Biochemist: What are the two sequences?

Structural biologist: The target is a TIM barrel protein with a xylose isomerase domain, from Betaproteobacteria: MTQRLAVYQSLWAMERRHTDGFERTLAENVAMIAQAGFEGVSTSYESREDVRRLSQLLFQHGLQAEAQCFPSTVDDLRPILEHAVEFGAHHIDLQPDVRPRRLGDALELIDGWQRLAEQVDIPVYIETHRDRMTTDLHFTLDLLDKRPDLRLLGDLSHYLVGRERSRQS

The starting design is a 72-residue minibinder: GLAFDLKGNAPIPVILSEKDPEKAAEKLRIVKEVFEEVKGKEDVKQLLFERLSERLKARVEVGADKIRIYVD

This is the structural model for those sequences.
Amino acid sequence: MTQRLAVYQSLWAMERRHTDGFERTLAENVAMIAQAGFEGVSTSYESREDVRRLSQLLFQHGLQAEAQCFPSTVDDLRPILEHAVEFGAHHIDLQPDVRPRRLGDALELIDGWQRLAEQVDIPVYIETHRDRMTTDLHFTLDLLDKRPDLRLLGDLSHYLVGRERSRQS
Amino acid sequence: GLAFDLKGNAPIPVILSEKDPEKAAEKLRIVKEVFEEVKGKEDVKQLLFERLSERLKARVEVGADKIRIYVD
């Protein structure tokens, strides 16, 4: 059997945050995403009511979801897991909304989130991101040294792309 | 080159962020074309990174289990 991709479109990319300019409804955005041939959407799972409304539209169009969340503490993940279990998600994209200075503090957060994630069957992926918890390549490598089984987005491939952006500054 | 860590035949998620629906549809087509060119090769992750970055003129992050594409 062969590998394939499932391509998701970010609902965040389709929204305007600070103007009364052009805006489509959630239903219109989801319909356009489905008609374009995407297999899913990516959006925040922090609001239960927003996720409930989204899940109805996703079901109507046969779409999946990447559940994004931005926890600062271990317990901040709990409602996200509840929403993902209740309304469905293909996977959870965890972007830490905290920047620990010490490696030990970062490890405690990651271990706590992993323990919570083990209570559900939905995969949880922690993103490495330059403006989040793991923006430094050395810090990221130290983290992986202590937790070799950690599955982060933007591991060594992020380093290659970051080299190009460093030349721009 | 590294291969993806797949659980059976589960699809690999690719997250695209494109504000314009017509451009989103075109970029979706490009992502699928690039994958057809590189699937089954040993260096799939590296090839995806290189070709998607070039064809989409985009920042691409390739992880163990998913891909994220940032479009300008």

Biochemist: Where does it sit?

Structural biologist: Its first strand pairs with the target's N-terminal strand, while its first helix lies near the target's Phe38 and its later strands and loops reach toward Asp93 and Arg151. Every structure and outcome here is computed, and nothing is measured in the lab.

Biochemist: What does K66E do?

Structural biologist: It makes a poorer predicted binder. The binder's Lys66, in a loop, forms salt bridges with the target's Glu66 and Asp93 and lies against Tyr125 and Leu153. Glutamate keeps only the Leu153 contact, and its negative charge probably suits this acidic patch badly.

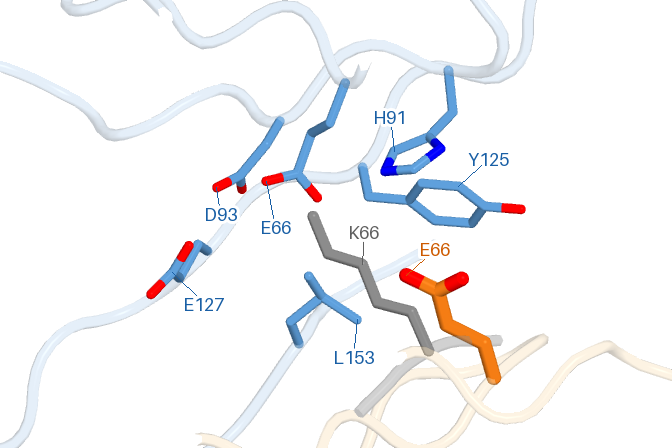
K66E near the target's Glu66, Asp93 and Leu153, with the old side chain gray, the new one orange and target residues blue. Here and below, any dashes link polar atoms that lie close in one sampled model; the text goes by what most predictions agree on, which may be fewer bonds.

Biochemist: And I12S+S17F?

Structural biologist: This mutant is a poorer predicted binder, and its pose shifts. In the binder's first strand, Ile12 rests on the target's Leu5 and makes backbone hydrogen bonds with Arg4 and Ala6, whereas serine hardly makes contact. Phe17 gains packing on the target's Ser10 and Ala13. Weaker strand pairing is a plausible cause, but the changes aren't separated.

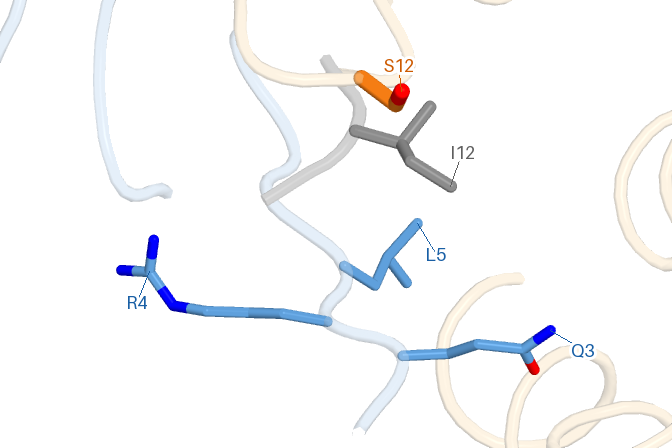
I12S beside the target's Gln3, Arg4 and Leu5.

Biochemist: What about V14M, in the same strand?

Structural biologist: A far poorer predicted binder results. Val14 sits against the target's Leu5 and Val7, its backbone bonded to Ala6 and Tyr8. Methionine comes with a different pose and only a backbone hydrogen bond to Gln9. A short, branched side chain likely fits this paired strand better.

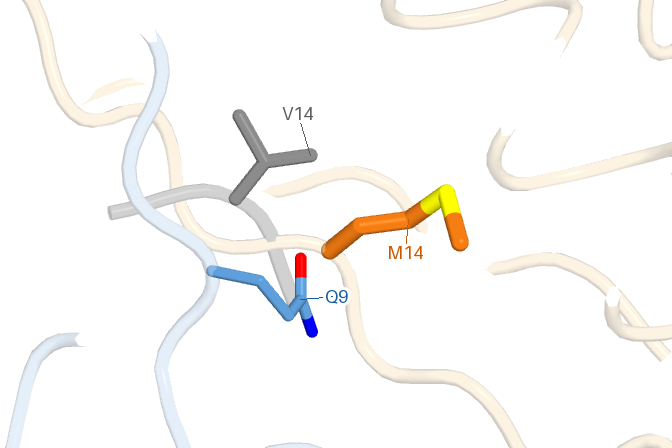
V14M and the target's Gln9, with the old binder laid onto the new pose.

Biochemist: How does V44F fare?

Structural biologist: It is a much poorer predicted binder. Val44, in the second helix, has no stable target contact. Phenylalanine reaches the target's Gln3, but the binder's Asp5 loses its packing on Arg151, and Pro13 on Tyr8. The ring's bulk may disturb how the binder sits.

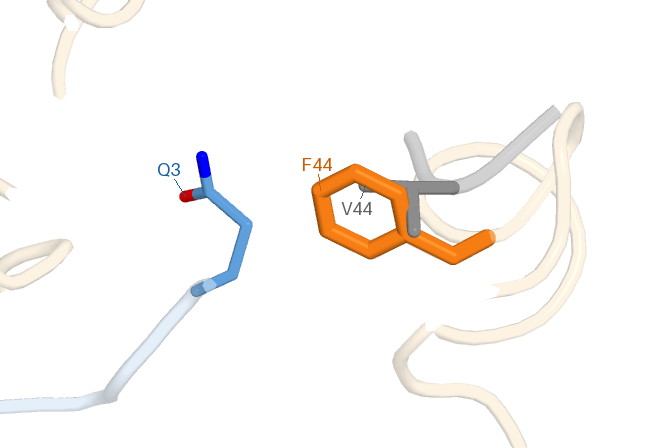
V44F beside the target's Gln3.

Biochemist: And S17F+K32R?

Structural biologist: That gives a better predicted binder and becomes the working design. Ser17 only grazes the target, while Phe17 settles on its Ser10 and Ala13. In the first helix, Lys32 merely brushes the target's Gly37, whereas arginine hydrogen-bonds to that backbone and forms a salt bridge with Glu39. Either change could contribute.

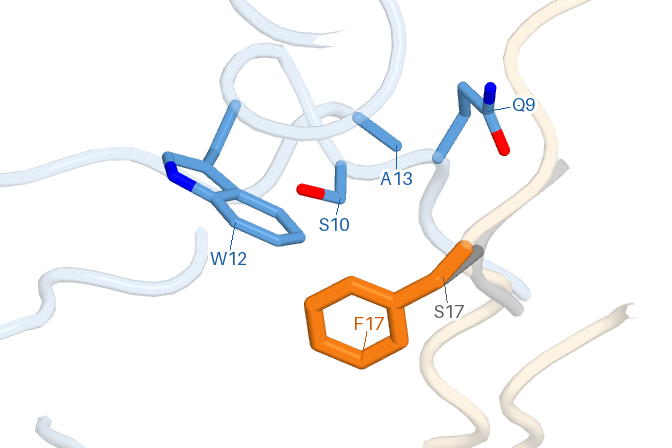
S17F among the target's Gln9, Ser10, Trp12 and Ala13.

Biochemist: What happens with L2K?

Structural biologist: Predicted binding is about the same, so Leu2 stays. Neither side chain holds a lasting target contact from this N-terminal loop, which may explain the indifference.

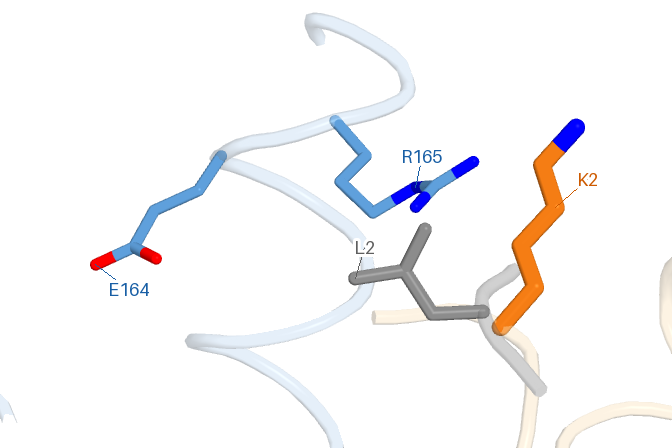
L2K near the target's Glu164 and Arg165.

Biochemist: What about E18F?

Structural biologist: The mutant is a better predicted binder, so the working design now carries S17F+E18F+K32R. Either residue in this loop makes a backbone hydrogen bond to the target's Gln9, so direct contacts don't explain the gain. The loop may sit better, since the binder's Pro21 now meets Gln9 and Phe38, and its Glu22 meets Met32.

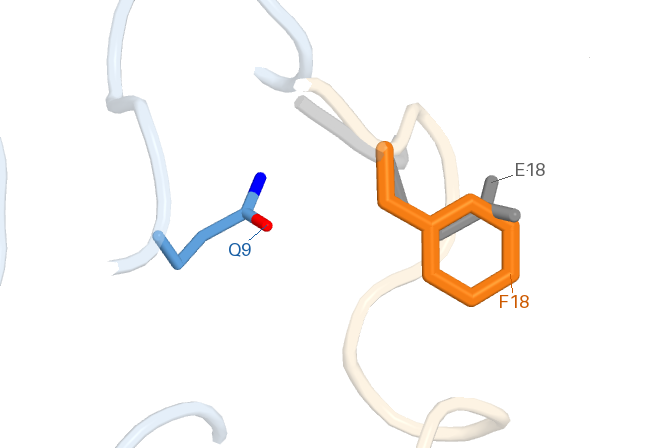
E18F beside the target's Gln9.

Biochemist: And P21F+F49L?

Structural biologist: Together they make a poorer predicted binder. Pro21 nestles among the target's Gln9, Met14, Met32, Ile33 and Phe38, and phenylalanine keeps these and adds Ala36. In the second helix, Leu49 touches the target's His158 as Phe49 does. The binder's Glu22 leaves Met32, perhaps because the loop loses proline's rigidity, but neither change can be singled out.

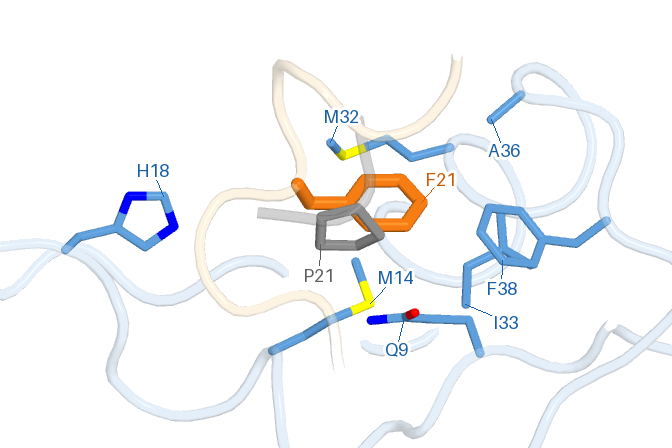
P21F amid the target's Met14, Met32, Ile33, Ala36 and Phe38.

Biochemist: How about L2E+R32K?

Structural biologist: Again a poorer predicted binder. In the current working design Leu2 touches the target's Arg165, and glutamate doesn't. Lys32 gives up arginine's bonds to the target's Gly37 and Glu39. Arginine's longer reach and broader hydrogen-bonding group may matter, though L2E could share the cost.

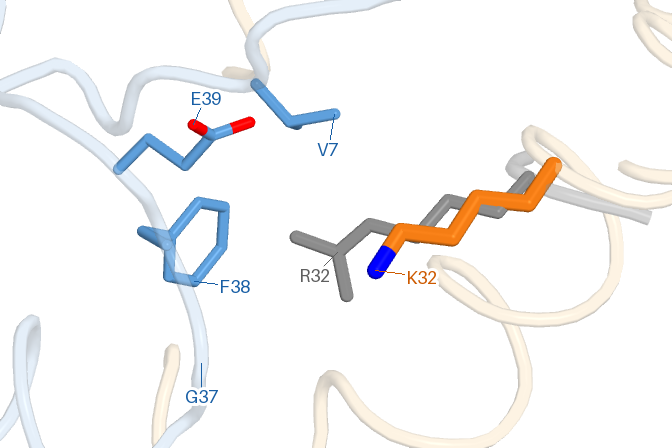
R32K near the target's Gly37, Phe38 and Glu39.

Biochemist: What does Q46R do?

Structural biologist: It is neither a better nor a poorer predicted binder, and Gln46 stays. Neither residue engages the target consistently from the second helix, so the added charge seems to find no partner.

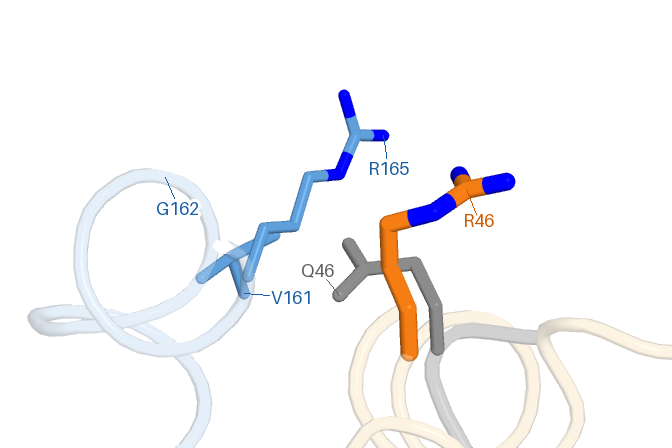
Q46R near the target's Val161, Gly162 and Arg165.

Biochemist: And D20S?

Structural biologist: Out comes a far poorer predicted binder. The binder's Asp20 lies against the target's Thr19 and hydrogen-bonds to its side chain and backbone. Serine bonds to Arg17 instead, and the binder's Lys19 loses its hold on that arginine. The carboxylate probably fastens the two loops together in a way a small hydroxyl cannot.

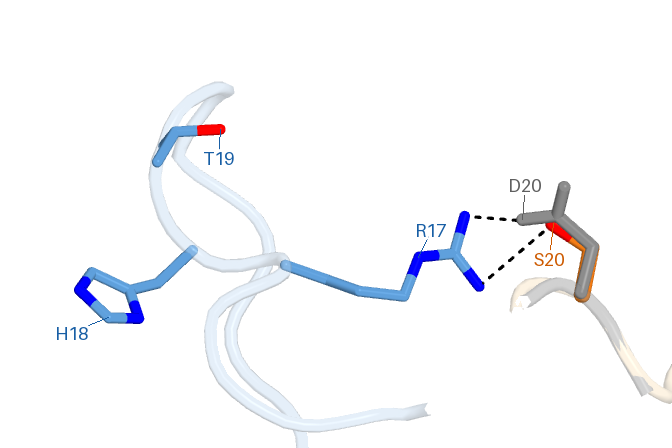
D20S beside the target's Arg17, His18 and Thr19.

Biochemist: What about L28A?

Structural biologist: This is a much poorer predicted binder. From the first helix, Leu28 covers the target's Val7, Gly37 and Phe38, while alanine scarcely reaches Val7. The binder's Pro21 also loses Gln9 and Phe38. Leucine's bulk appears to fill a hydrophobic space and support the neighbouring loop.

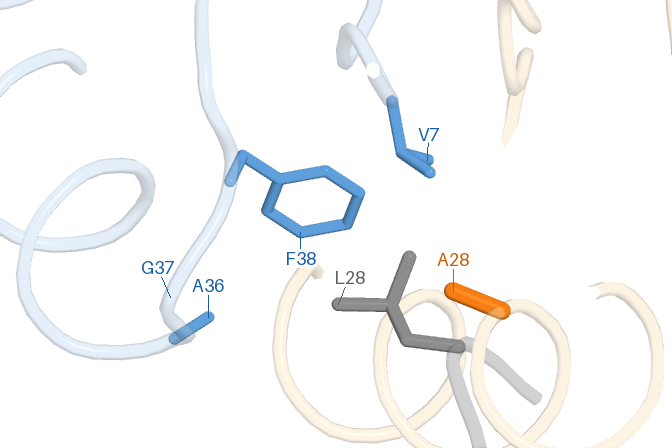
L28A facing the target's Val7, Gly37 and Phe38.

Biochemist: And K66Y?

Structural biologist: Tyrosine makes a far poorer predicted binder. It hydrogen-bonds to the target's Glu127 and touches Arg151 and Leu153, but forfeits the salt bridges to Glu66 and Asp93. With both an acidic and an aromatic replacement doing worse, the positive charge is likely what counts.

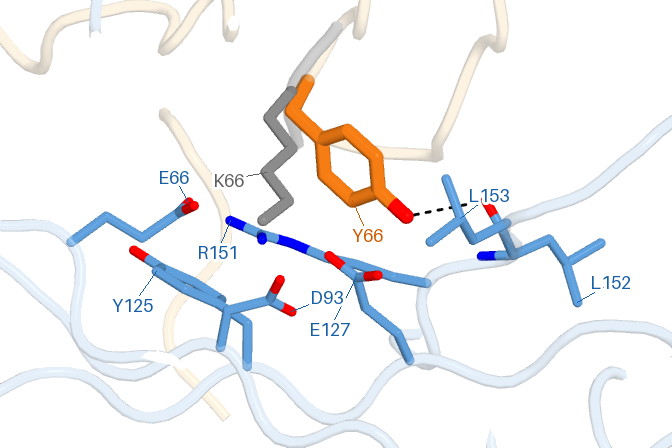
K66Y among the target's Glu66, Asp93, Glu127, Arg151 and Leu153.

Biochemist: How does P11R fare?

Structural biologist: It yields a much poorer predicted binder. Pro11, just before the first strand, rests on the target's Arg4, Leu5 and Ala6. Arginine only skims Arg4, Ala6 and His90, and the binder's Asp5 loses its backbone hydrogen bond to Arg151. Proline's compact ring may set up the strand's approach.

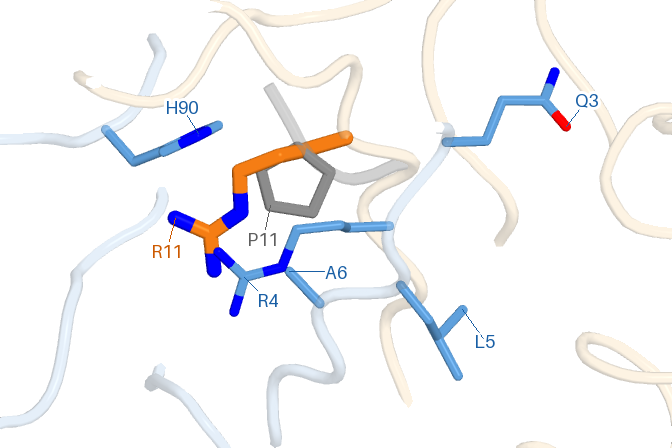
P11R beside the target's Arg4, Leu5, Ala6 and His90.

Biochemist: What about L6S+P21F?

Structural biologist: The pair is a far poorer predicted binder, with a shifted pose. Leu6, in the N-terminal loop, only brushes the target's Tyr125, and serine has no lasting contact. Phe21 again adds the target's Ala36 while the binder's Glu22 leaves Met32. Both mutants containing P21F do worse, which casts suspicion on it, but it never appears alone.

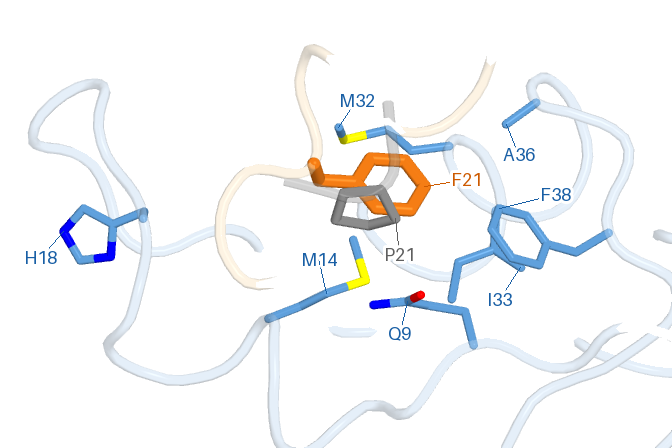
P21F surrounded by the target's Gln9, Met14, Met32, Ala36 and Phe38.

Biochemist: And K19T?

Structural biologist: A much poorer predicted binder follows. The binder's Lys19 lies along the target's Arg17, which threonine hardly reaches. The pose shifts, and the binder's Pro11 comes away from Leu5 and Ala6. Since lysine and arginine share a charge, the long chain's packing is probably what helps.

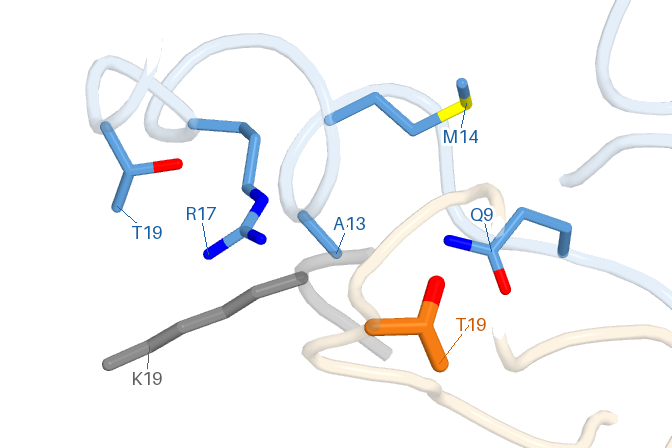
K19T near the target's Arg17 and Thr19.

Biochemist: What does P11N do?

Structural biologist: It too is a far poorer predicted binder. Asparagine only grazes the target's Arg4 and His90, and the binder's Ile12 loses Leu5. A small polar residue fares badly just as a long charged one does, suggesting that proline's shape and rigidity matter.

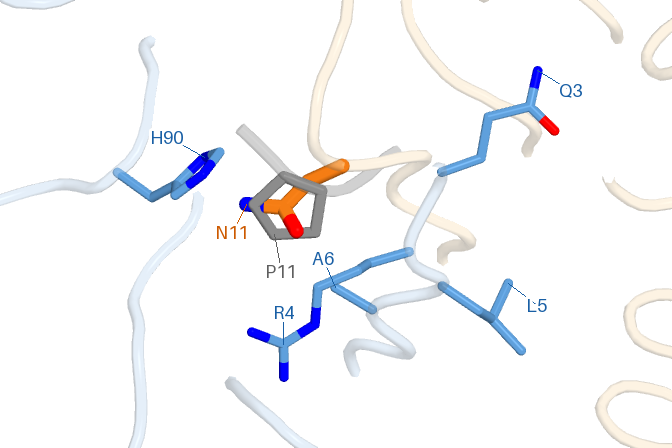
P11N beside the target's Arg4, Leu5, Ala6 and His90.

Biochemist: Which design is best overall?

Structural biologist: The one carrying S17F+E18F+K32R, a far better predicted binder than the start, with a confidently modelled interface: GLAFDLKGNAPIPVILFFKDPEKAAEKLRIVREVFEEVKGKEDVKQLLFERLSERLKARVEVGADKIRIYVD

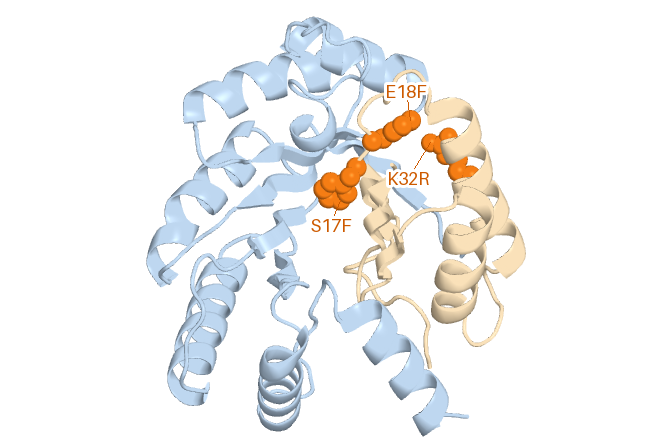
The final complex, with the target pale blue, the binder pale orange and side chains that differ from the start as orange spheres.

Biochemist: So what does this target want from a binder?

Structural biologist: The predictions favor a strand paired with the target's residues 4 to 10, entered through the binder's Pro11 and lined by branched hydrophobic residues, Val14 and probably Ile12. In the following loop they favor Phe18, a long Lys19, a hydrogen-bonding Asp20 and probably Pro21. Leu28 should fill the space by the target's Val7 and Phe38, and Lys66 should bring positive charge to the target's Glu66 and Asp93. Phe17 and Arg32 are favored as a pair.

The predictions argue against replacing Pro11 with polar residues, lengthening Val14, enlarging Val44, shrinking residues 19, 20 or 28, or removing the positive charge at 66. Adding positive charge at binder positions 2 or 46 brings no predicted gain.